Mutating a nanobody against a FeoA-like protein

The target was the ferrous iron transporter FeoA-like domain-containing protein.

Target sequence: MKTLKDVKCGESVKVVKLHGQGAIKRRFMDMGITKGTEVYIRKVAPLGDPVEINVRGYELSLRKEDALMIEVD

Starting nanobody, numbered sequentially along the chain: QVQLQESGGGLVQAGGSLRLSCAASGRIDSTYSMGWFRQAPGKEREFVAAIYLRDGNTYDADSVKGRFAISRDNAKNTVYLQMNSLKPEDTAVYYCAALDFSVITTDARFYDYWGQGTQVTVSS

Backbone model:
């Protein structure tokens, strides 16, 4: 399974599935982390956490544990 | 319930510095992110900078990178914005915001709590 954590800086991918459950998953879905959404990896901090991405015209900084739950193609 | 109170705004000449403070009270913990937005007359709220409360990692807008620095004091539940090399275009109401989620976003719509704002005016 390829996740957002596996994507290199400067690449774009599409979301296949957001894993997990509950309020955290819902918040990410509200922020546009949904199937078919294109995500661009802007920057990855030292040690791989946090990860800065662009999605739907705005930017998110995500923690590594959350990036691991976002399956991509 | 979280309440946010900004302080430290004022009038300053171009090239000067100000330090804004945001005191948080209520049920706030390390899972939150906190940050600053600003709004100039006739414009949309613009992301300035934010910080993860759990470990102090930050994210700064390109427009202020190198001039502004966000920091925290966990002992007081307070976040600071140090603003250096101020320019007239930095003139705005500065709002503290908090997100009950360990994410930083540049989109103001996702922040759960907001302060009342503090005016910063930079004269040329």

Every structure, and every verdict on whether binding rose, fell or held steady, came from computation rather than measurement.

1. The Y52K/N57D/Y59K/D112E variant was predicted to associate far less readily than the parent sequence, here the starting nanobody. No reliable complex emerged. In the parent, binder Tyr52 and Asn57 had rested on target Pro50, binder Tyr59 had hydrogen-bonded to target Arg42 and Glu59, and binder Asp112 had paired with target Arg27. Trading aromatic rings for flexible lysines may have been costly, but no single mutation could be blamed.

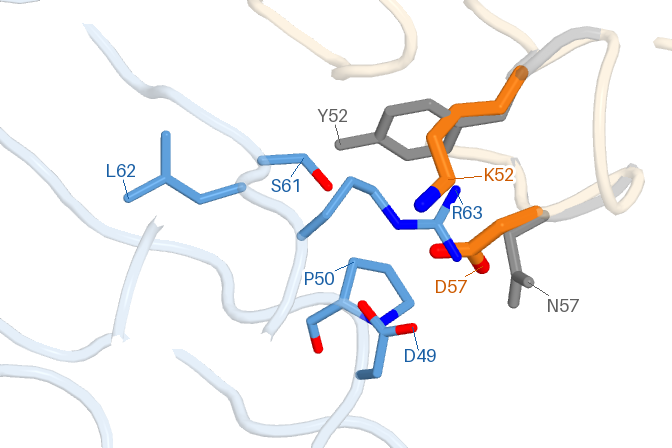
Y52K and N57D overlaid on the parent's pose near target Asp49, Pro50, Ser61 and Arg63, with old side chains gray, new ones orange and target residues blue. Dashes in these pictures mark polar contacts in a single prediction; some don't hold up in repeat predictions, and the text doesn't count them.

2. Against the target, the L99E form was predicted to perform far worse than the parent sequence. Leu99, in the binder's CDR3, had only grazed target Arg27 and Met31, and the glutamate variant could not be placed with confidence. Such light contact did not explain so large a loss, although a charge may be hard to accommodate at the base of the loop.

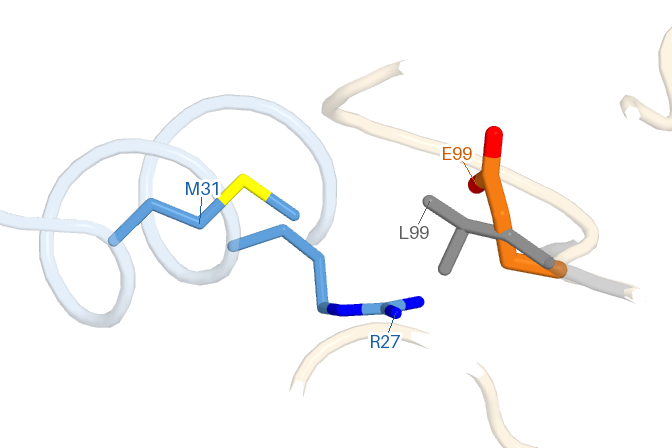
L99E overlaid on the parent's pose beside target Arg27 and Met31.

3. For D107N, the computation gave tighter binding, and this variant became the parent sequence. The CDR3 residue lay against target Tyr58 as either aspartate or asparagine. Elsewhere, binder Leu99 settled onto target Met31, binder Thr105 onto target Leu60, and binder Asp100 gained a backbone hydrogen bond to target Arg27. A neutral amide probably sat more comfortably than a carboxylate against the aromatic ring.

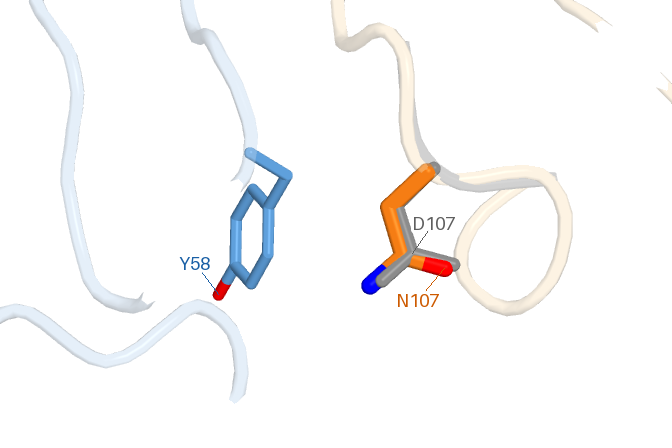
D107N next to target Tyr58.

4. Introduced into the parent sequence, T31S/N57I/S102D/T105V produced a predicted gain in binding, and all four mutations were carried forward. Binder position 31, in CDR1, made no lasting contact before or after. Binder Ile57 kept the contact with target Pro50, now with a nonpolar side chain. Binder Asp102 formed a salt bridge with target Arg63, which serine had only brushed, but also approached the like charge of target Glu65. Binder Val105 gave up threonine's hydrogen bond to the target Glu59 backbone and packed against Tyr58 as well as Leu60. The gain could not be assigned to any one change.

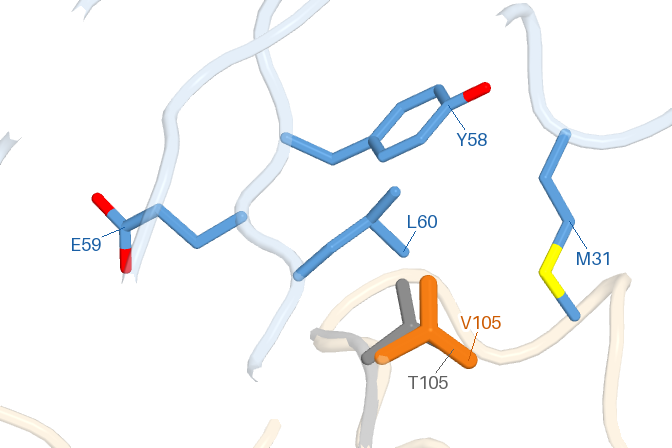
T105V among target Met31, Tyr58, Glu59 and Leu60.

5. Relative to the updated parent sequence, L99E greatly weakened the predicted association. This time there was a complex to inspect, in which binder Glu99 formed a salt bridge with target Arg27, a residue leucine had hardly reached. However, binder Phe101 lost its packing on target Met31, and binder Asp102 its packing on target Arg63. Both glutamate variants suggested that a charge here unsettles CDR3 by more than an ion pair can repay.

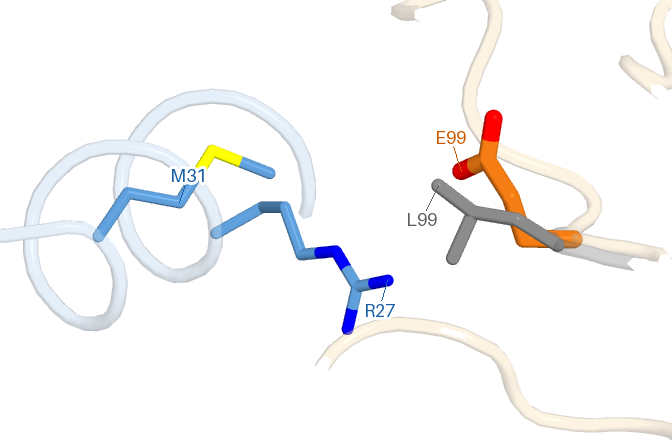
L99E beside target Arg27 and Met31.

6. The F101M variant was predicted to associate more readily than the parent sequence and took its place. Like phenylalanine, methionine at this CDR3 position nestled against target Ile24, Arg27, Phe28 and Met31, a largely hydrophobic helical patch. Binder Phe110 also gained packing on target Asp30 and a backbone hydrogen bond to target Arg27. The flexible side chain may have followed the patch's shape better than a rigid ring.

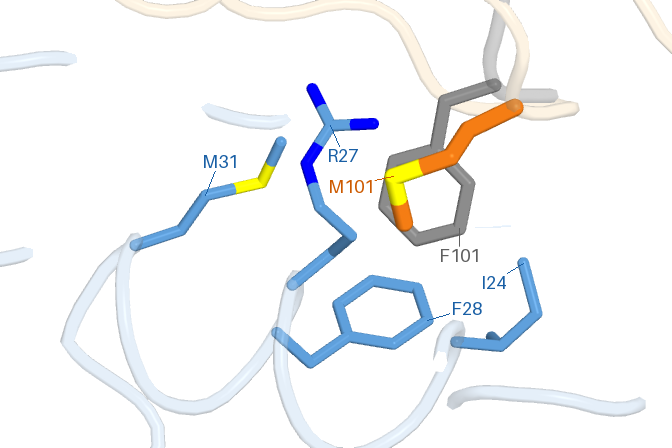
F101M against target Ile24, Arg27, Phe28 and Met31.

7. In the model, the Y59F form performed on a par with the parent sequence and was not kept. Removing this CDR2 hydroxyl eliminated the hydrogen bonds to target Arg42 and Glu59, but the ring still lay against target Glu52 and now packed on Glu59. Binder Asp62, in the framework, also paired with target Arg42. The hydroxyl therefore seemed dispensable, or its loss was compensated.

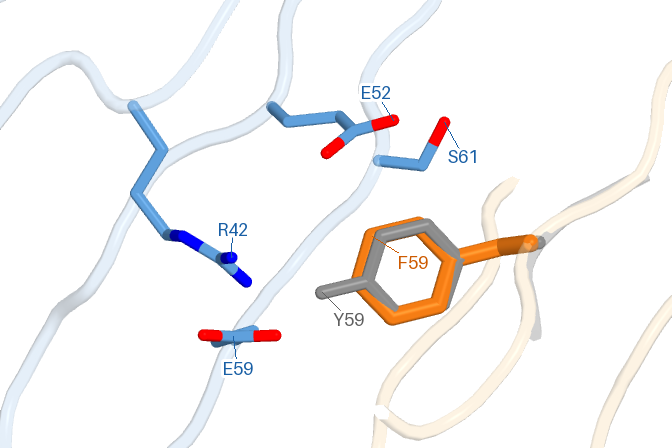
Y59F near target Arg42, Glu52, Glu59 and Ser61.

8. Binding was computed to be about the same with D102S, so the parent sequence kept its aspartate. Restoring the original serine removed the salt bridge to target Arg63 along with the close approach to target Glu65. Attraction and repulsion may have roughly cancelled. The result also suggested that Asp102 had not been essential to the gain in variant 4.

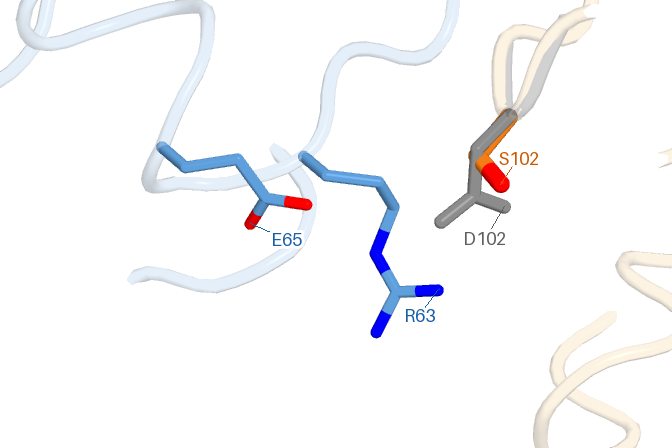
D102S near target Arg63 and Glu65.

9. T106I produced a loss in predicted binding when introduced into the parent sequence. Threonine at this CDR3 position had engaged the backbone of target Glu59 through both its own backbone and its hydroxyl. Isoleucine kept the backbone pairing but could not supply the side-chain hydrogen bond. It packed on target Tyr58, while binder Asn107 lost that contact. A small polar side chain appeared to suit this strand edge better than extra hydrophobic bulk.

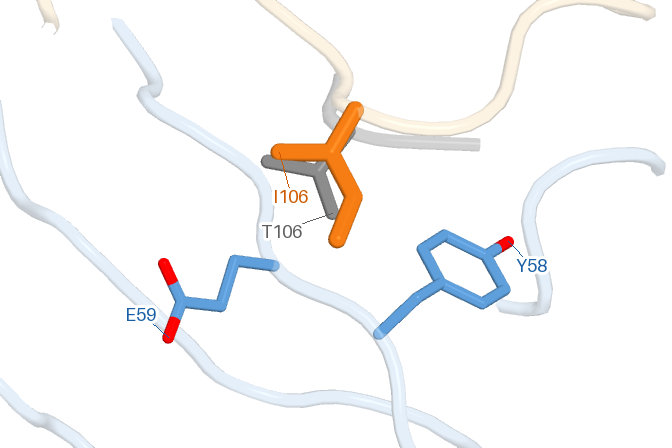
T106I alongside target Tyr58 and Glu59.

10. Relative to the parent sequence, V105A did not appreciably alter the predicted association, and valine stayed. Binder Val105 had packed on target Tyr58 and Leu60, whereas alanine only skimmed target Glu59 and Leu60. Binder Phe110 also lost its packing on target Asp30. These contacts apparently added little, though the model offered no clear reason why.

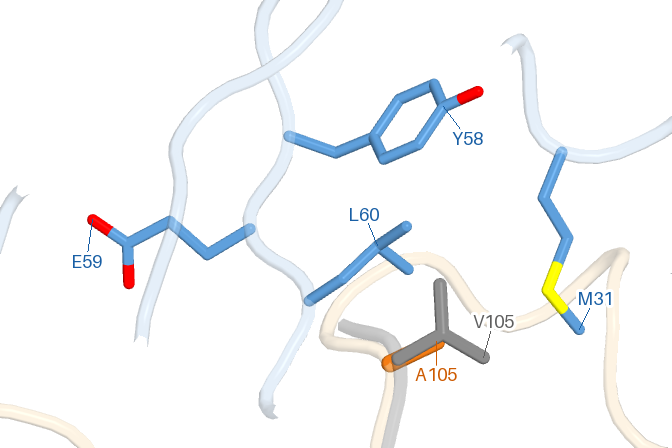
V105A among target Met31, Tyr58, Glu59 and Leu60.

11. The Y52N variant was expected to associate far less readily than the parent sequence. Tyr52, in the binder's CDR2, had packed on target Pro50, Ser61 and Arg63 while hydrogen-bonding to the side chain and backbone of Ser61. Asparagine retained only a glancing contact with Arg63, and binder Tyr59 lost its hydrogen bond to target Glu59. The short amide probably had neither the surface nor the reach to replace tyrosine.

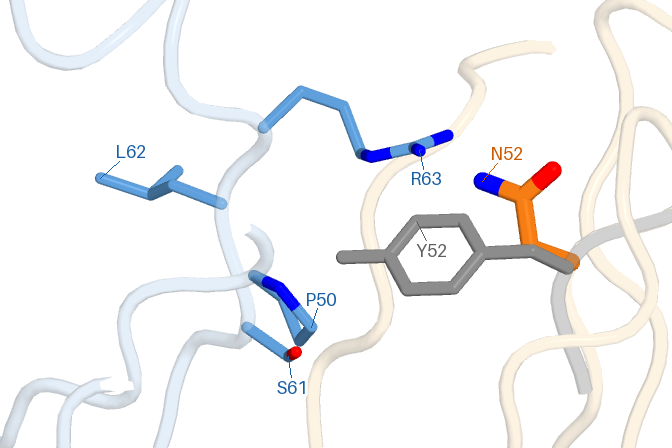
Y52N near target Pro50, Ser61, Leu62 and Arg63.

12. Against the target, the D112T form was predicted to perform about as well as the parent sequence and was not adopted. Binder Asp112, late in CDR3, had formed a salt bridge with target Arg27, which threonine scarcely reached. Binder Phe110 lost its backbone hydrogen bond to that arginine too. Binder Asp100 took over the salt bridge, however, which plausibly offset the losses.

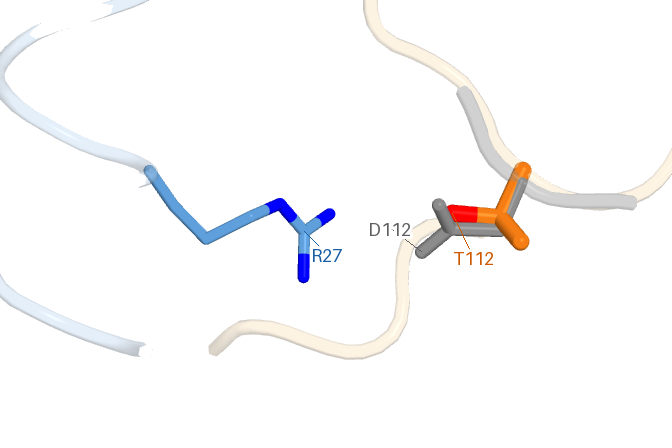
D112T beside target Arg27.

13. The computation for D112G gave essentially unaltered binding, and the parent sequence stood. Glycine made no persistent contact with the target, and binder Met101 slipped off target Ile24, but binder Asp100 again paired with target Arg27. With a neighboring acid available, the side chain at position 112 seemed to matter little.

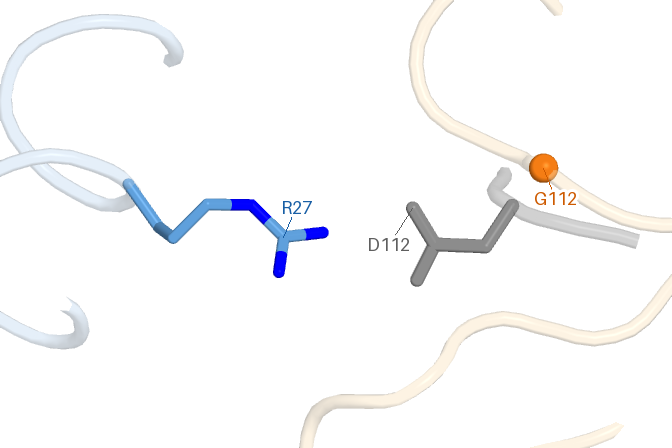
D112G beside target Arg27.

14. Introduced alone into the parent sequence, Y52K produced a large loss in predicted binding. No trustworthy binding mode remained. Lysine lacked the ring that had covered target Pro50 and Ser61, and would have brought a positive charge near target Arg63. Since neutral asparagine had also fared very poorly, losing tyrosine was the likelier common cause. This mutation might have been enough to account for variant 1.

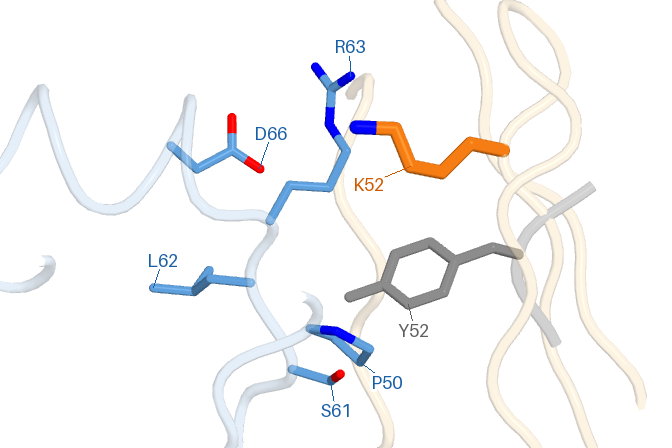
Y52K near target Pro50, Ser61, Leu62, Arg63 and Asp66.

15. Compared with the parent sequence, R54P weakened the modelled association. Arg54, in the binder's CDR2, had formed a salt bridge with target Glu65 despite lying near the positive target Arg63. Proline made no steady contact, and binder Lys65 came close to the like charge of target Arg42. The lost ion pair could explain the result, as could proline's constraint on the loop backbone.

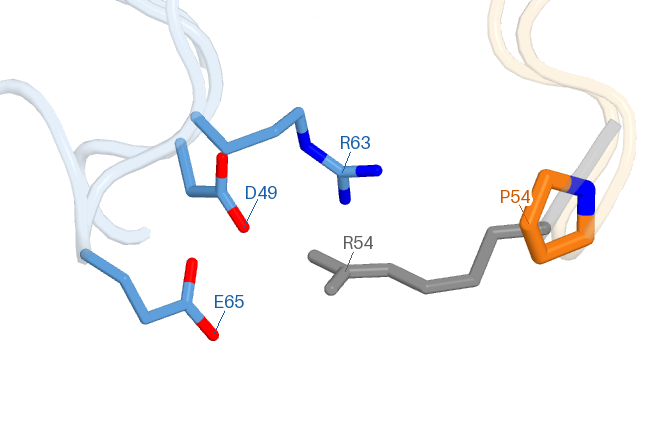
R54P near target Asp49, Arg63 and Glu65.

16. The I104Q variant was predicted to associate far less readily than the parent sequence, and its placement on the target was uncertain. Binder Ile104 had formed a backbone-to-backbone hydrogen bond with target Ser61, which glutamine could in principle also make, so the contacts did not explain the loss. The branched, nonpolar side chain may have helped hold CDR3 in shape for pairing with the target strand.

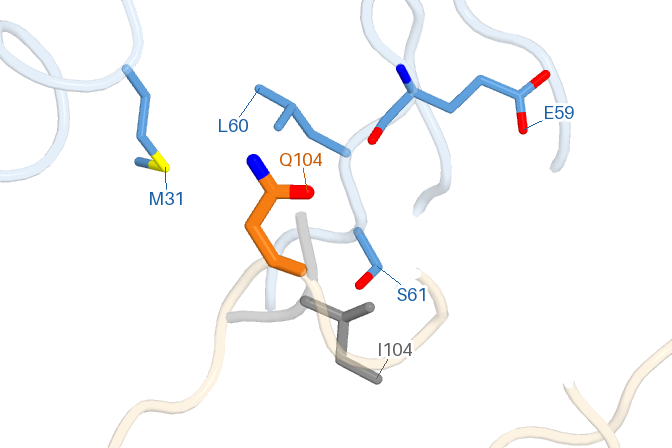
I104Q near target Met31, Glu59, Leu60 and Ser61.

17. The D55E/V103Q/I104T/V105R form was predicted to perform far worse than the parent sequence and yielded no dependable complex. Binder Asp55 had paired with target Arg63, while the binder's Val103, Ile104 and Val105 had run along target Phe28, Ser61, Tyr58 and Leu60. Making that nonpolar stretch polar and charged probably spoiled its fit, although the individual effects could not be separated.

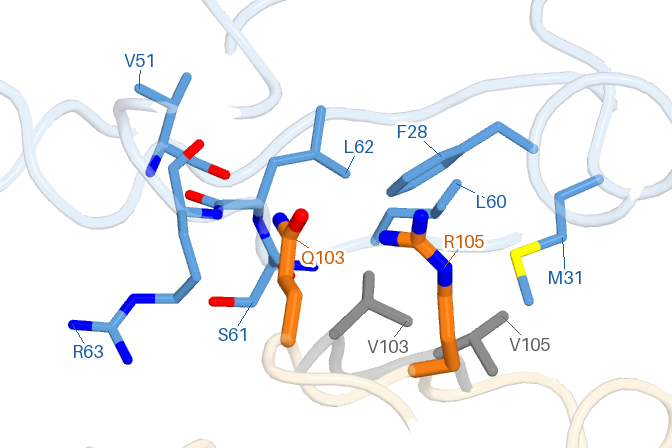
V103Q and V105R overlaid on the parent's pose near target Phe28, Met31, Leu60, Ser61 and Leu62.

The best design overall was variant 6, carrying T31S/N57I/F101M/S102D/T105V/D107N. It was predicted to bind far better than the starting nanobody, with a confidently modelled interface.

Final sequence: QVQLQESGGGLVQAGGSLRLSCAASGRIDSSYSMGWFRQAPGKEREFVAAIYLRDGITYDADSVKGRFAISRDNAKNTVYLQMNSLKPEDTAVYYCAALDMDVIVTNARFYDYWGQGTQVTVSS

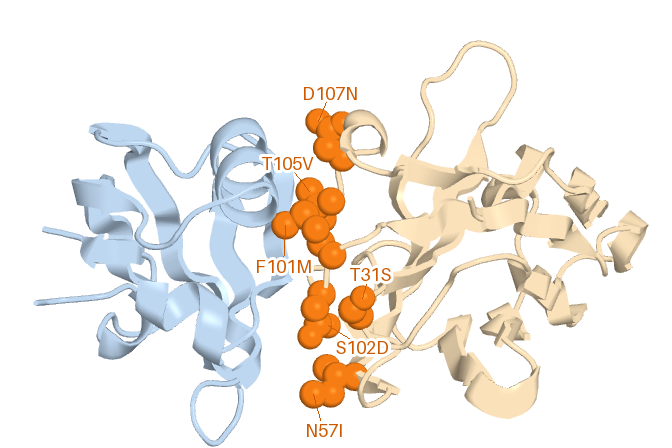
The final complex, with the target pale blue, the binder pale orange and side chains that differ from the start as orange spheres.

For this target, the predictions favored a CDR3 that paired with the strand around target Glu59 and Ser61 while covering the hydrophobic helical patch nearby. On the binder, that meant nonpolar Ile104, the hydroxyl of Thr106, flexible Met101 against target Ile24, Phe28 and Met31, and neutral Asn107 against target Tyr58. Binder Val103 and Phe110 added hydrophobic packing, though neither was tested alone. In CDR2, the predictions favored the ring and hydroxyl of Tyr52 at target Pro50, Ser61 and Arg63, and Arg54 opposite target Glu65.

Binder positions 59, 102, 105 and 112 were more forgiving, accepting phenylalanine, serine, alanine, and threonine or glycine, respectively. The changes to avoid, by these predictions, were replacing Tyr52, putting glutamate at 99 or proline at 54, making 104 polar, and swapping the hydroxyl at 106 for hydrophobic bulk.